# Fitting a β-sheet minibinder to a charged helical surface

A helical surface that mixes charged side chains with small nonpolar patches poses a chemical problem. A binder gains by covering the patches, but any charge it shields from water needs a new partner. Here that surface belongs to a primase C-terminal domain-containing protein from *Bifidobacterium longum*, and a 94-residue minibinder meets it with β-strands. All structures and effects on binding are computational predictions, not measurements.

Target sequence: SWTRTKRAREVGVGRNCTLFDEARTLAYREVRRLPDRTPASSALLREYVRRTCHEINASFPDPLPVREVNDTAKSIHKWITTRSR

Starting binder: MDELEKKALEYAKKVLKKIGLPDAKIKLKKRKELEPGTAFVFDMDTPETSGIIIVQVAKNKKTGELKVIRLGAFQFNKNDLNSVFQEFDAEKIQ

The predicted pose of the binder on its target:
């Protein structure tokens, strides 16, 4: 029923989706401030994303495990730095 | 500065000692009510290291006692460009 579908969507939209969307938006803005794509600038972006994800996770009532936060940060960094230009 | 923030700062300083940065300057970046209690994020920056310290302080509604229930730190090393996030046991940290 539509009620069961709405509950499933609410469960799927939880903290992981919020973390990904918020951190990705901030990271995308930050990438525009970095110089050319170098190993050093990529590492700085990677760490900005990791820091940002942990800051956002600190605001959740039931924070995600550290490993999940780090995995989400890795996914965001990969998304930004891969062939979407 | 209220009693919750004073408690959070006390523990943030314990974390600084634990990670080898006892003299680092820290500044409150974010404060949010986060049941059970209040979550605090402190910024940390030194010539070699930047990061945040996360403290959540709960207050016992019956006794008024304050307890740190979440304690962590993110550190970024500016020289080797590596980082780590660590959680600490608030009852064991000195």
């Amino acid at each position: 029923s539509w009620t069961r579908t709405k509950r499933a969507r609410e469960v799927g939209v939880g903290r992981n989706c919020t973390l990904f969307d918020e951190a990705r938006t901030l990271a995308y803005r930050e990438v525009r401030r970095l110089p050319d794509r170098t190993p050093a600038s990529s590492a700085l972006l990677r760490e900005y994303v990791r820091r940002t994800c942990h800051e956002i996770n600190a605001s959740f009532p039931d924070p995600l495990p550290v490993r999940e936060v780090n995995d989400t940060a890795k996914s965001i960094h990969k998304w930004i730095t891969t062939r979407s230009r | 500065m209220d009693e919750l923030e004073k408690k959070a700062l006390e523990y943030a300083k314990k974390v600084l000692k634990k990670i080898g940065l006892p003299d680092a300057k820290i500044k409150l970046k974010k404060r949010k009510e986060l049941e059970p209690g209040t979550a605090f994020v402190f910024d940390m920056d030194t010539p070699e290291t930047s990061g945040i310290i996360i403290v959540q302080v709960a207050k016992n509604k019956k006794t008024g006692e304050l307890k740190v229930i979440r304690l962590g730190a993110f550190q970024f090393n500016k020289n080797d460009l590596n980082s780590v996030f660590q959680e600490f046991d608030a009852e064991k940290i000195q």

Every mutation is in the binder. Each mutant is built on and compared with the baseline, the best design so far.

## 1. K18R

Binder Lys18, in the first helix, has no lasting contact with the target. The K18R mutant is predicted to bind more weakly than the baseline. It cannot be placed reliably on the target, a result the contacts do not explain.

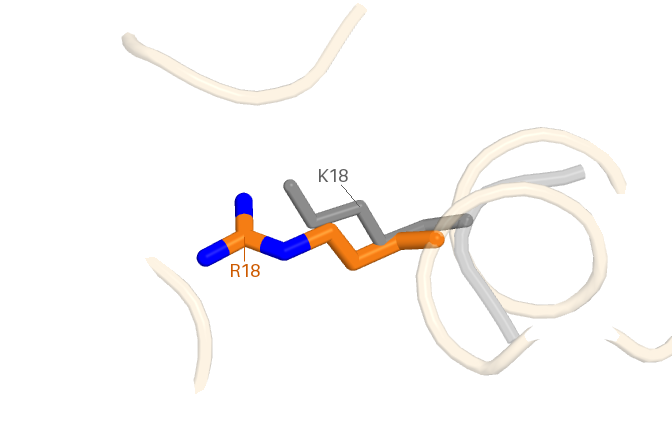
K18R, with the old side chain gray and the new one orange; target residues, otherwise blue, are too distant to appear. In every panel, a dashed line is a polar contact in that particular model; only those that persist from model to model count as bonds in the text.

## 2. T49V

Binder Thr49, on strand 3, also lacks a steady target partner. T49V leaves predicted binding about as it is and is not kept. Valine finds no partner either, suggesting that the hydroxyl it replaces matters little.

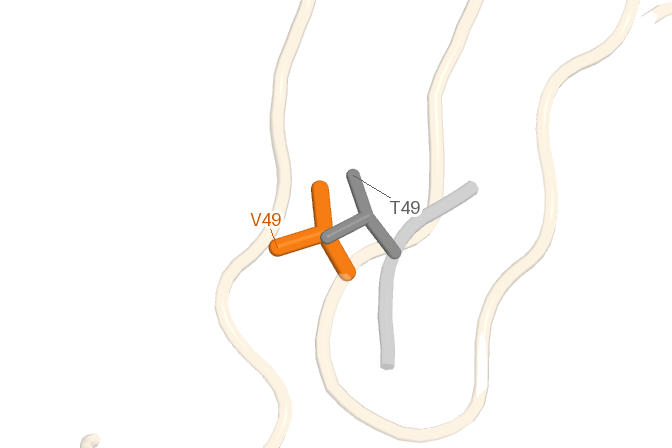
T49V, with no target residue near enough to draw.

## 3. K29R+R70K

On strand 1, binder Lys29 forms a salt bridge with target Glu55, close to target Arg51. On strand 4, binder Arg70 hydrogen-bonds to the target's Ala58 backbone and rests against its Pro63. When K29R+R70K is modeled, the complex is greatly destabilized, and no dependable binding arrangement emerges. Both charges are preserved, so side-chain geometry probably matters, though neither mutation can be singled out.

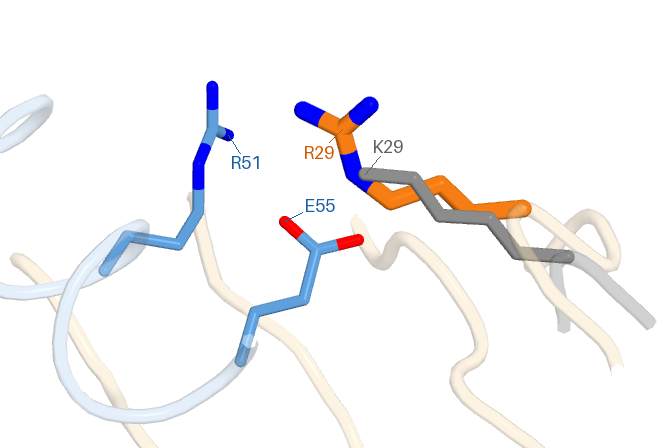
K29R beside target Arg51 and Glu55.

## 4. R70L

This mutation changes only binder Arg70, the partner of target Ala58 and Pro63. Should the binder carry R70L, its affinity is expected to fall sharply. Its placement becomes uncertain. Neither leucine nor lysine has arginine's flat, hydrogen-bonding guanidinium group, which may be what suits this end of the target helix.

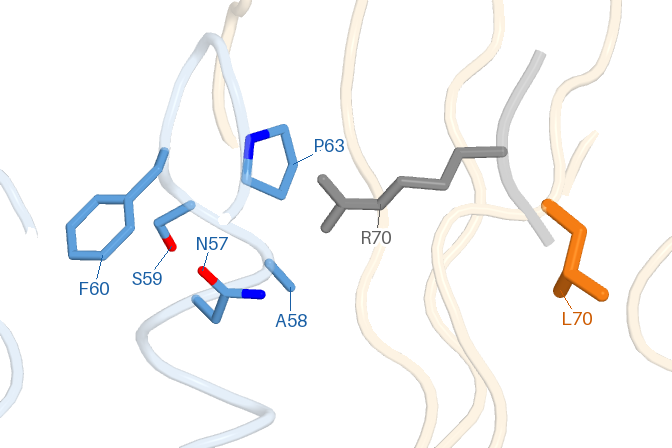
R70L laid onto the earlier design's pose, near target Asn57, Ala58, Ser59, Phe60 and Pro63.

## 5. I52E

Binder Ile52, on strand 3, lies against target Arg51 and Glu55. I'd call I52E a heavy loss for predicted binding. No convincing complex forms. Long charged side chains have hydrocarbon stems that isoleucine can cover, whereas glutamate probably pays to shed its water and then meets repulsion from target Glu55.

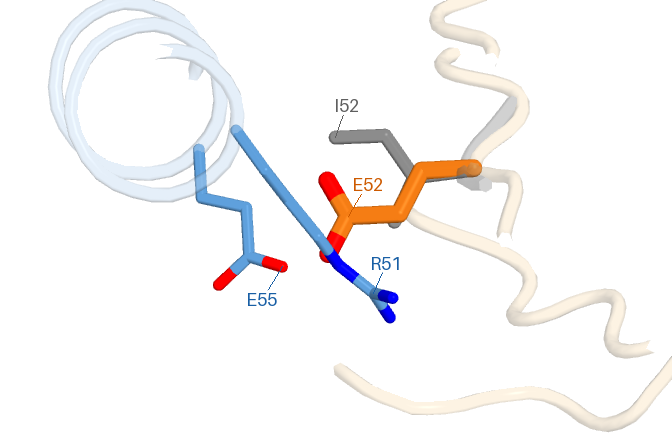
I52E laid onto the earlier design's pose, beside target Arg51 and Glu55.

## 6. E35V

Binder Glu35 sits in a loop and only grazes target Pro61. The E35V mutant is predicted to bind about as strongly as the baseline. Valine grazes the same proline, while binder Ile52 gains contact with target His54. The position seems too peripheral to matter much, and the mutation is not kept.

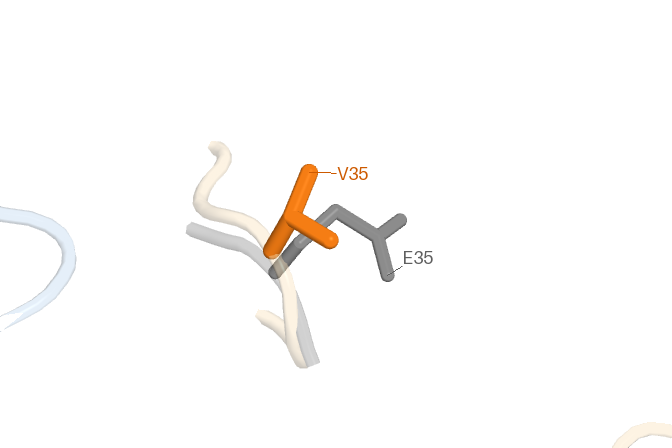
E35V, with no target residue within drawing distance.

## 7. F85Q

Binder Phe85, on strand 5, covers target His54 and Val66. F85Q greatly weakens predicted binding, leaving the binder's position unresolved. A flexible, polar amide is likely a poor substitute for a broad nonpolar ring on this patch.

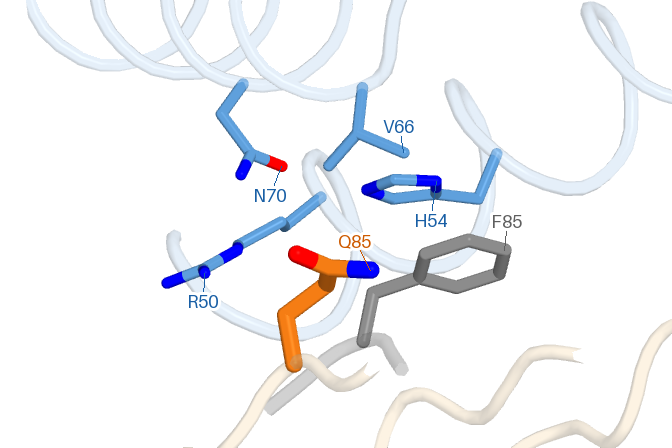
F85Q among target Arg50, His54, Val66 and Asn70.

## 8. I54Y

Binder Ile54, on strand 3, sits against target Ala58. When I54Y is modeled, the complex is strongly destabilized and has no well-defined arrangement. Alanine allows a close approach, so there may be no room for tyrosine. The starting design is still the baseline.

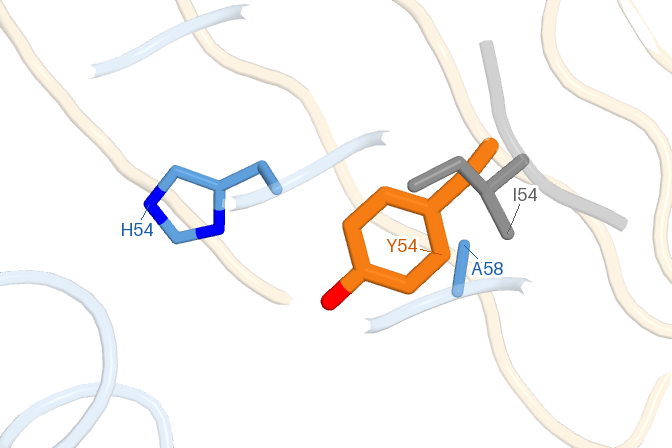
I54Y near target His54 and Ala58.

## 9. L34G+S83G

Binder Leu34, in a loop, touches target Ser59, Phe60 and Pro61, while binder Ser83, on strand 5, hydrogen-bonds to target Arg50. Should the binder carry L34G+S83G, its affinity is expected to rise. This mutant becomes the baseline.

Binder Gly34 gives up the loop contacts, but Gly83 hydrogen-bonds through its backbone to target Glu47 and Arg50. Binder Ser50 now bonds to target Arg51, and binder Ile52 and Phe74 reach target His54. Binder Asp43 is no longer close to the like charge of target Glu55, and binder Glu87 leaves target Val66. Removing side chains may let the sheet settle closer, but neither mutation can take the credit alone.

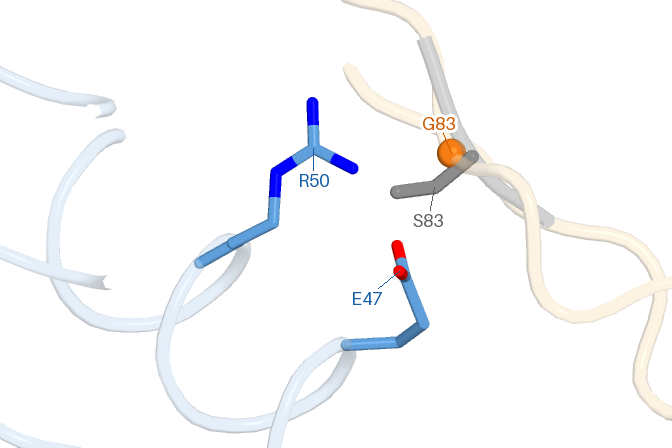
S83G with target Glu47 and Arg50.

## 10. K29Q+N82H

Binder Lys29 pairs with target Glu55, while binder Asn82, on strand 5, just brushes target Glu47. I'd call K29Q+N82H a loss for predicted binding. Binder Gln29 offers target Glu55 a hydrogen bond in place of the salt bridge, and binder His82 only skims target Arg46 and Glu47. Some packing appears elsewhere, but the recently gained contacts of binder Ser50, Ile52 and Phe74 disappear. Losing the charge pair is a plausible cause, though it is not isolated.

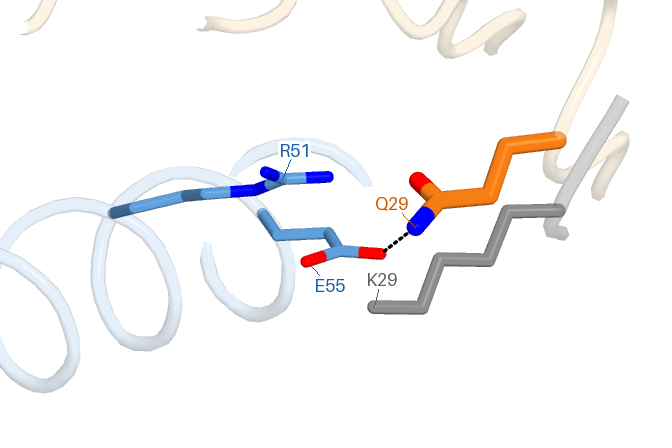
K29Q beside target Arg51 and Glu55.

## 11. F74Y+F76Y

On strand 4, binder Phe74 lies across target Arg50, Arg51 and His54, and binder Phe76 across target Leu44, Glu47 and Tyr48. The F74Y+F76Y mutant is predicted to bind more weakly than the baseline. Binder Tyr74 keeps its packing and adds hydrogen bonds to target Glu47 and Arg50, but binder Tyr76 retains only target Glu47. The new bonds may not repay the lost packing and the cost of taking hydroxyls out of water.

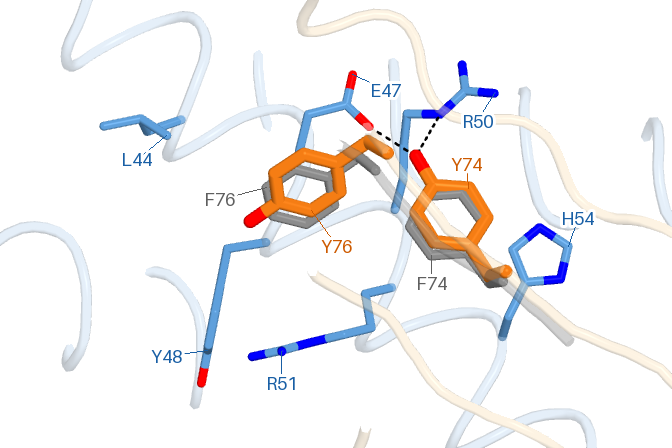
F74Y+F76Y with target Leu44, Glu47, Tyr48, Arg50, Arg51 and His54.

## 12. D43Y

Binder Asp43, on strand 2, forms a salt bridge with target Arg51. D43Y weakens predicted binding. The binder docks differently, with its Tyr43 against target Val13 and Asp21 and hydrogen-bonded to the latter. The original charge pair probably helps orient the sheet.

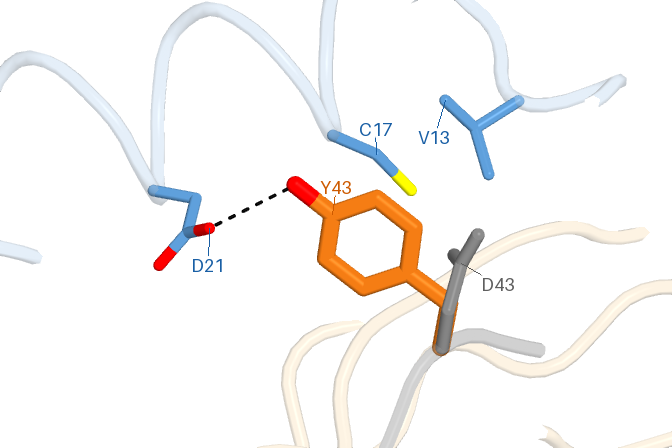
D43Y with the old binder laid onto the new pose, near target Val13, Cys17 and Asp21.

## 13. Q56R

Binder Gln56, on strand 3, makes no persistent target contact. When Q56R is modeled, the complex is stabilized, and the mutation joins the baseline. Arginine hydrogen-bonds to the backbone of target Ala58 and Phe60. Carbonyls at a helix's C-terminal end often lack partners, which likely suits a long, positively charged donor.

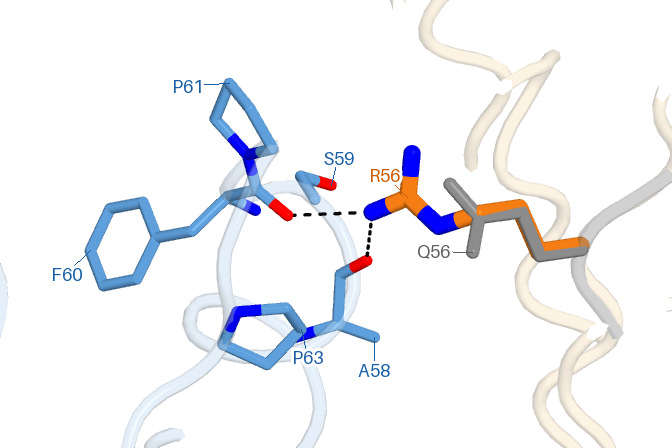
Q56R with target Ala58, Ser59, Phe60, Pro61 and Pro63.

## 14. D80S

Binder Asp80, in the loop before strand 5, has no regular target partner. Should the binder carry D80S, its affinity is expected to rise, so this mutation is carried forward.

Serine makes no steady contact either, which suggests an indirect effect on the neighboring strand. Binder Leu81 gains target Ala40, binder Asn82 hydrogen-bonds to target Arg46, and binder Arg56 settles against target Pro61. The contacts that binder Ser50, Ile52 and Phe74 gained in mutant 9 are lost, so they appear dispensable.

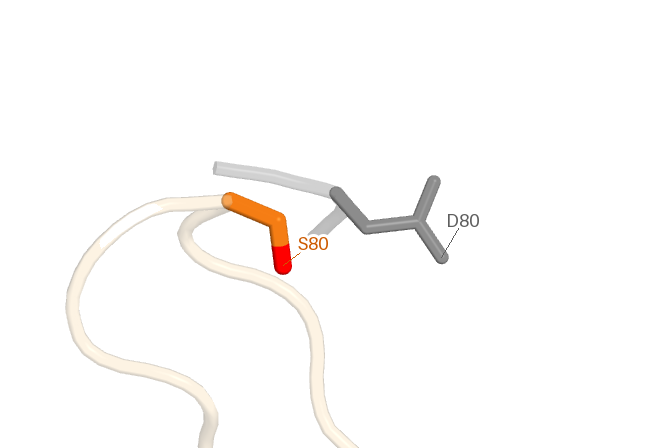
D80S, with no target residue close enough to show.

## 15. L81D

Binder Leu81, on strand 5, nestles against target Ala40 and Ala43, and its backbone bonds to target Arg46. I'd call L81D a major loss for predicted binding. Aspartate keeps the backbone bond and adds a salt bridge to that arginine, but abandons the alanines. Binder Asn82 loses its hydrogen bond, while binder Pro36 meets target Pro61. A salt bridge apparently cannot replace the nonpolar cover here.

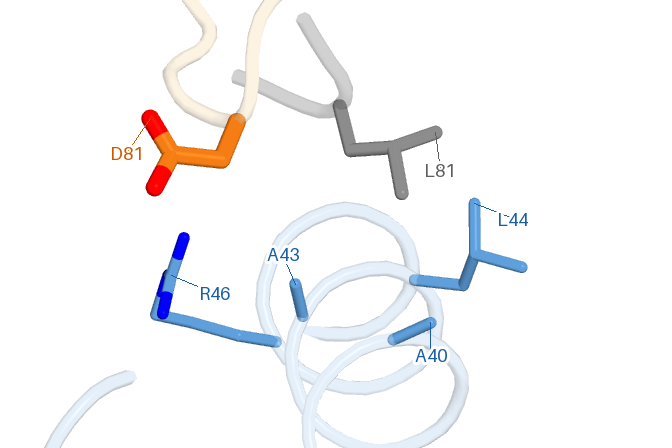
L81D with target Ala40, Ala43, Leu44 and Arg46.

## 16. N82L

In the baseline, binder Asn82 hydrogen-bonds to target Arg46. The N82L mutant is predicted to bind more weakly and is not kept. Leucine makes only glancing contact with target Arg46 and Glu47, as histidine did, suggesting that the small amide fits this polar spot better.

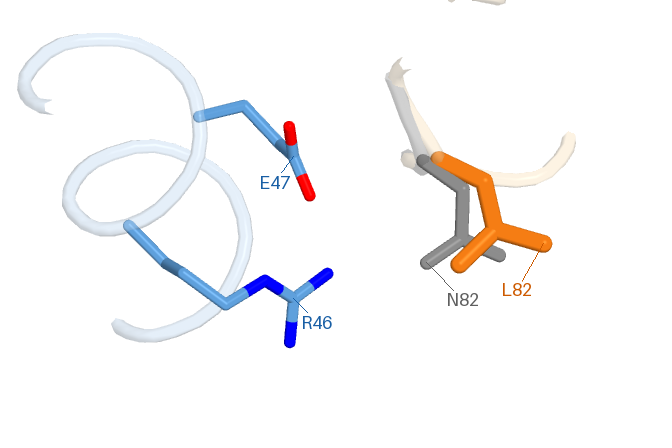
N82L beside target Arg46 and Glu47.

## What this target wants

The best design carries L34G+Q56R+D80S+S83G. It is predicted to bind far better than the start, with a confidently modeled interface.

Final binder: MDELEKKALEYAKKVLKKIGLPDAKIKLKKRKEGEPGTAFVFDMDTPETSGIIIVRVAKNKKTGELKVIRLGAFQFNKNSLNGVFQEFDAEKIQ

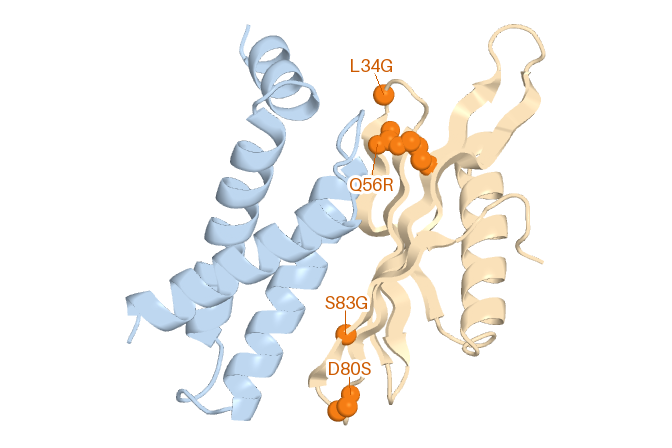
The final complex, with the target pale blue, the binder pale orange and side chains that differ from the start as orange spheres.

The predictions favor nonpolar side chains along the target helix: binder Leu81 on target Ala40 and Ala43, binder Ile54 on target Ala58, and binder Phe85 on target His54 and Val66. Binder Ile52, Phe74 and Phe76 extend that cover over charged target residues, probably along their stems.

Around this core, they favor well-placed polar partners: binder Lys29 for target Glu55, binder Asp43 for target Arg51, and binder Asn82 for target Arg46. At the helix end, binder Arg56 now supplies the hydrogen bonds to the target's Ala58 and Phe60 backbone, while binder Arg70 rests on target Pro63. Small residues are favored at binder position 80 and, as a pair, at 34 and 83.

The predictions argue against putting polar groups into the nonpolar contacts, enlarging binder Ile54, or giving up the existing charge pairs. They also warn against assuming that a conservative swap is harmless, or that a new hydrogen bond or salt bridge is worth the packing it displaces.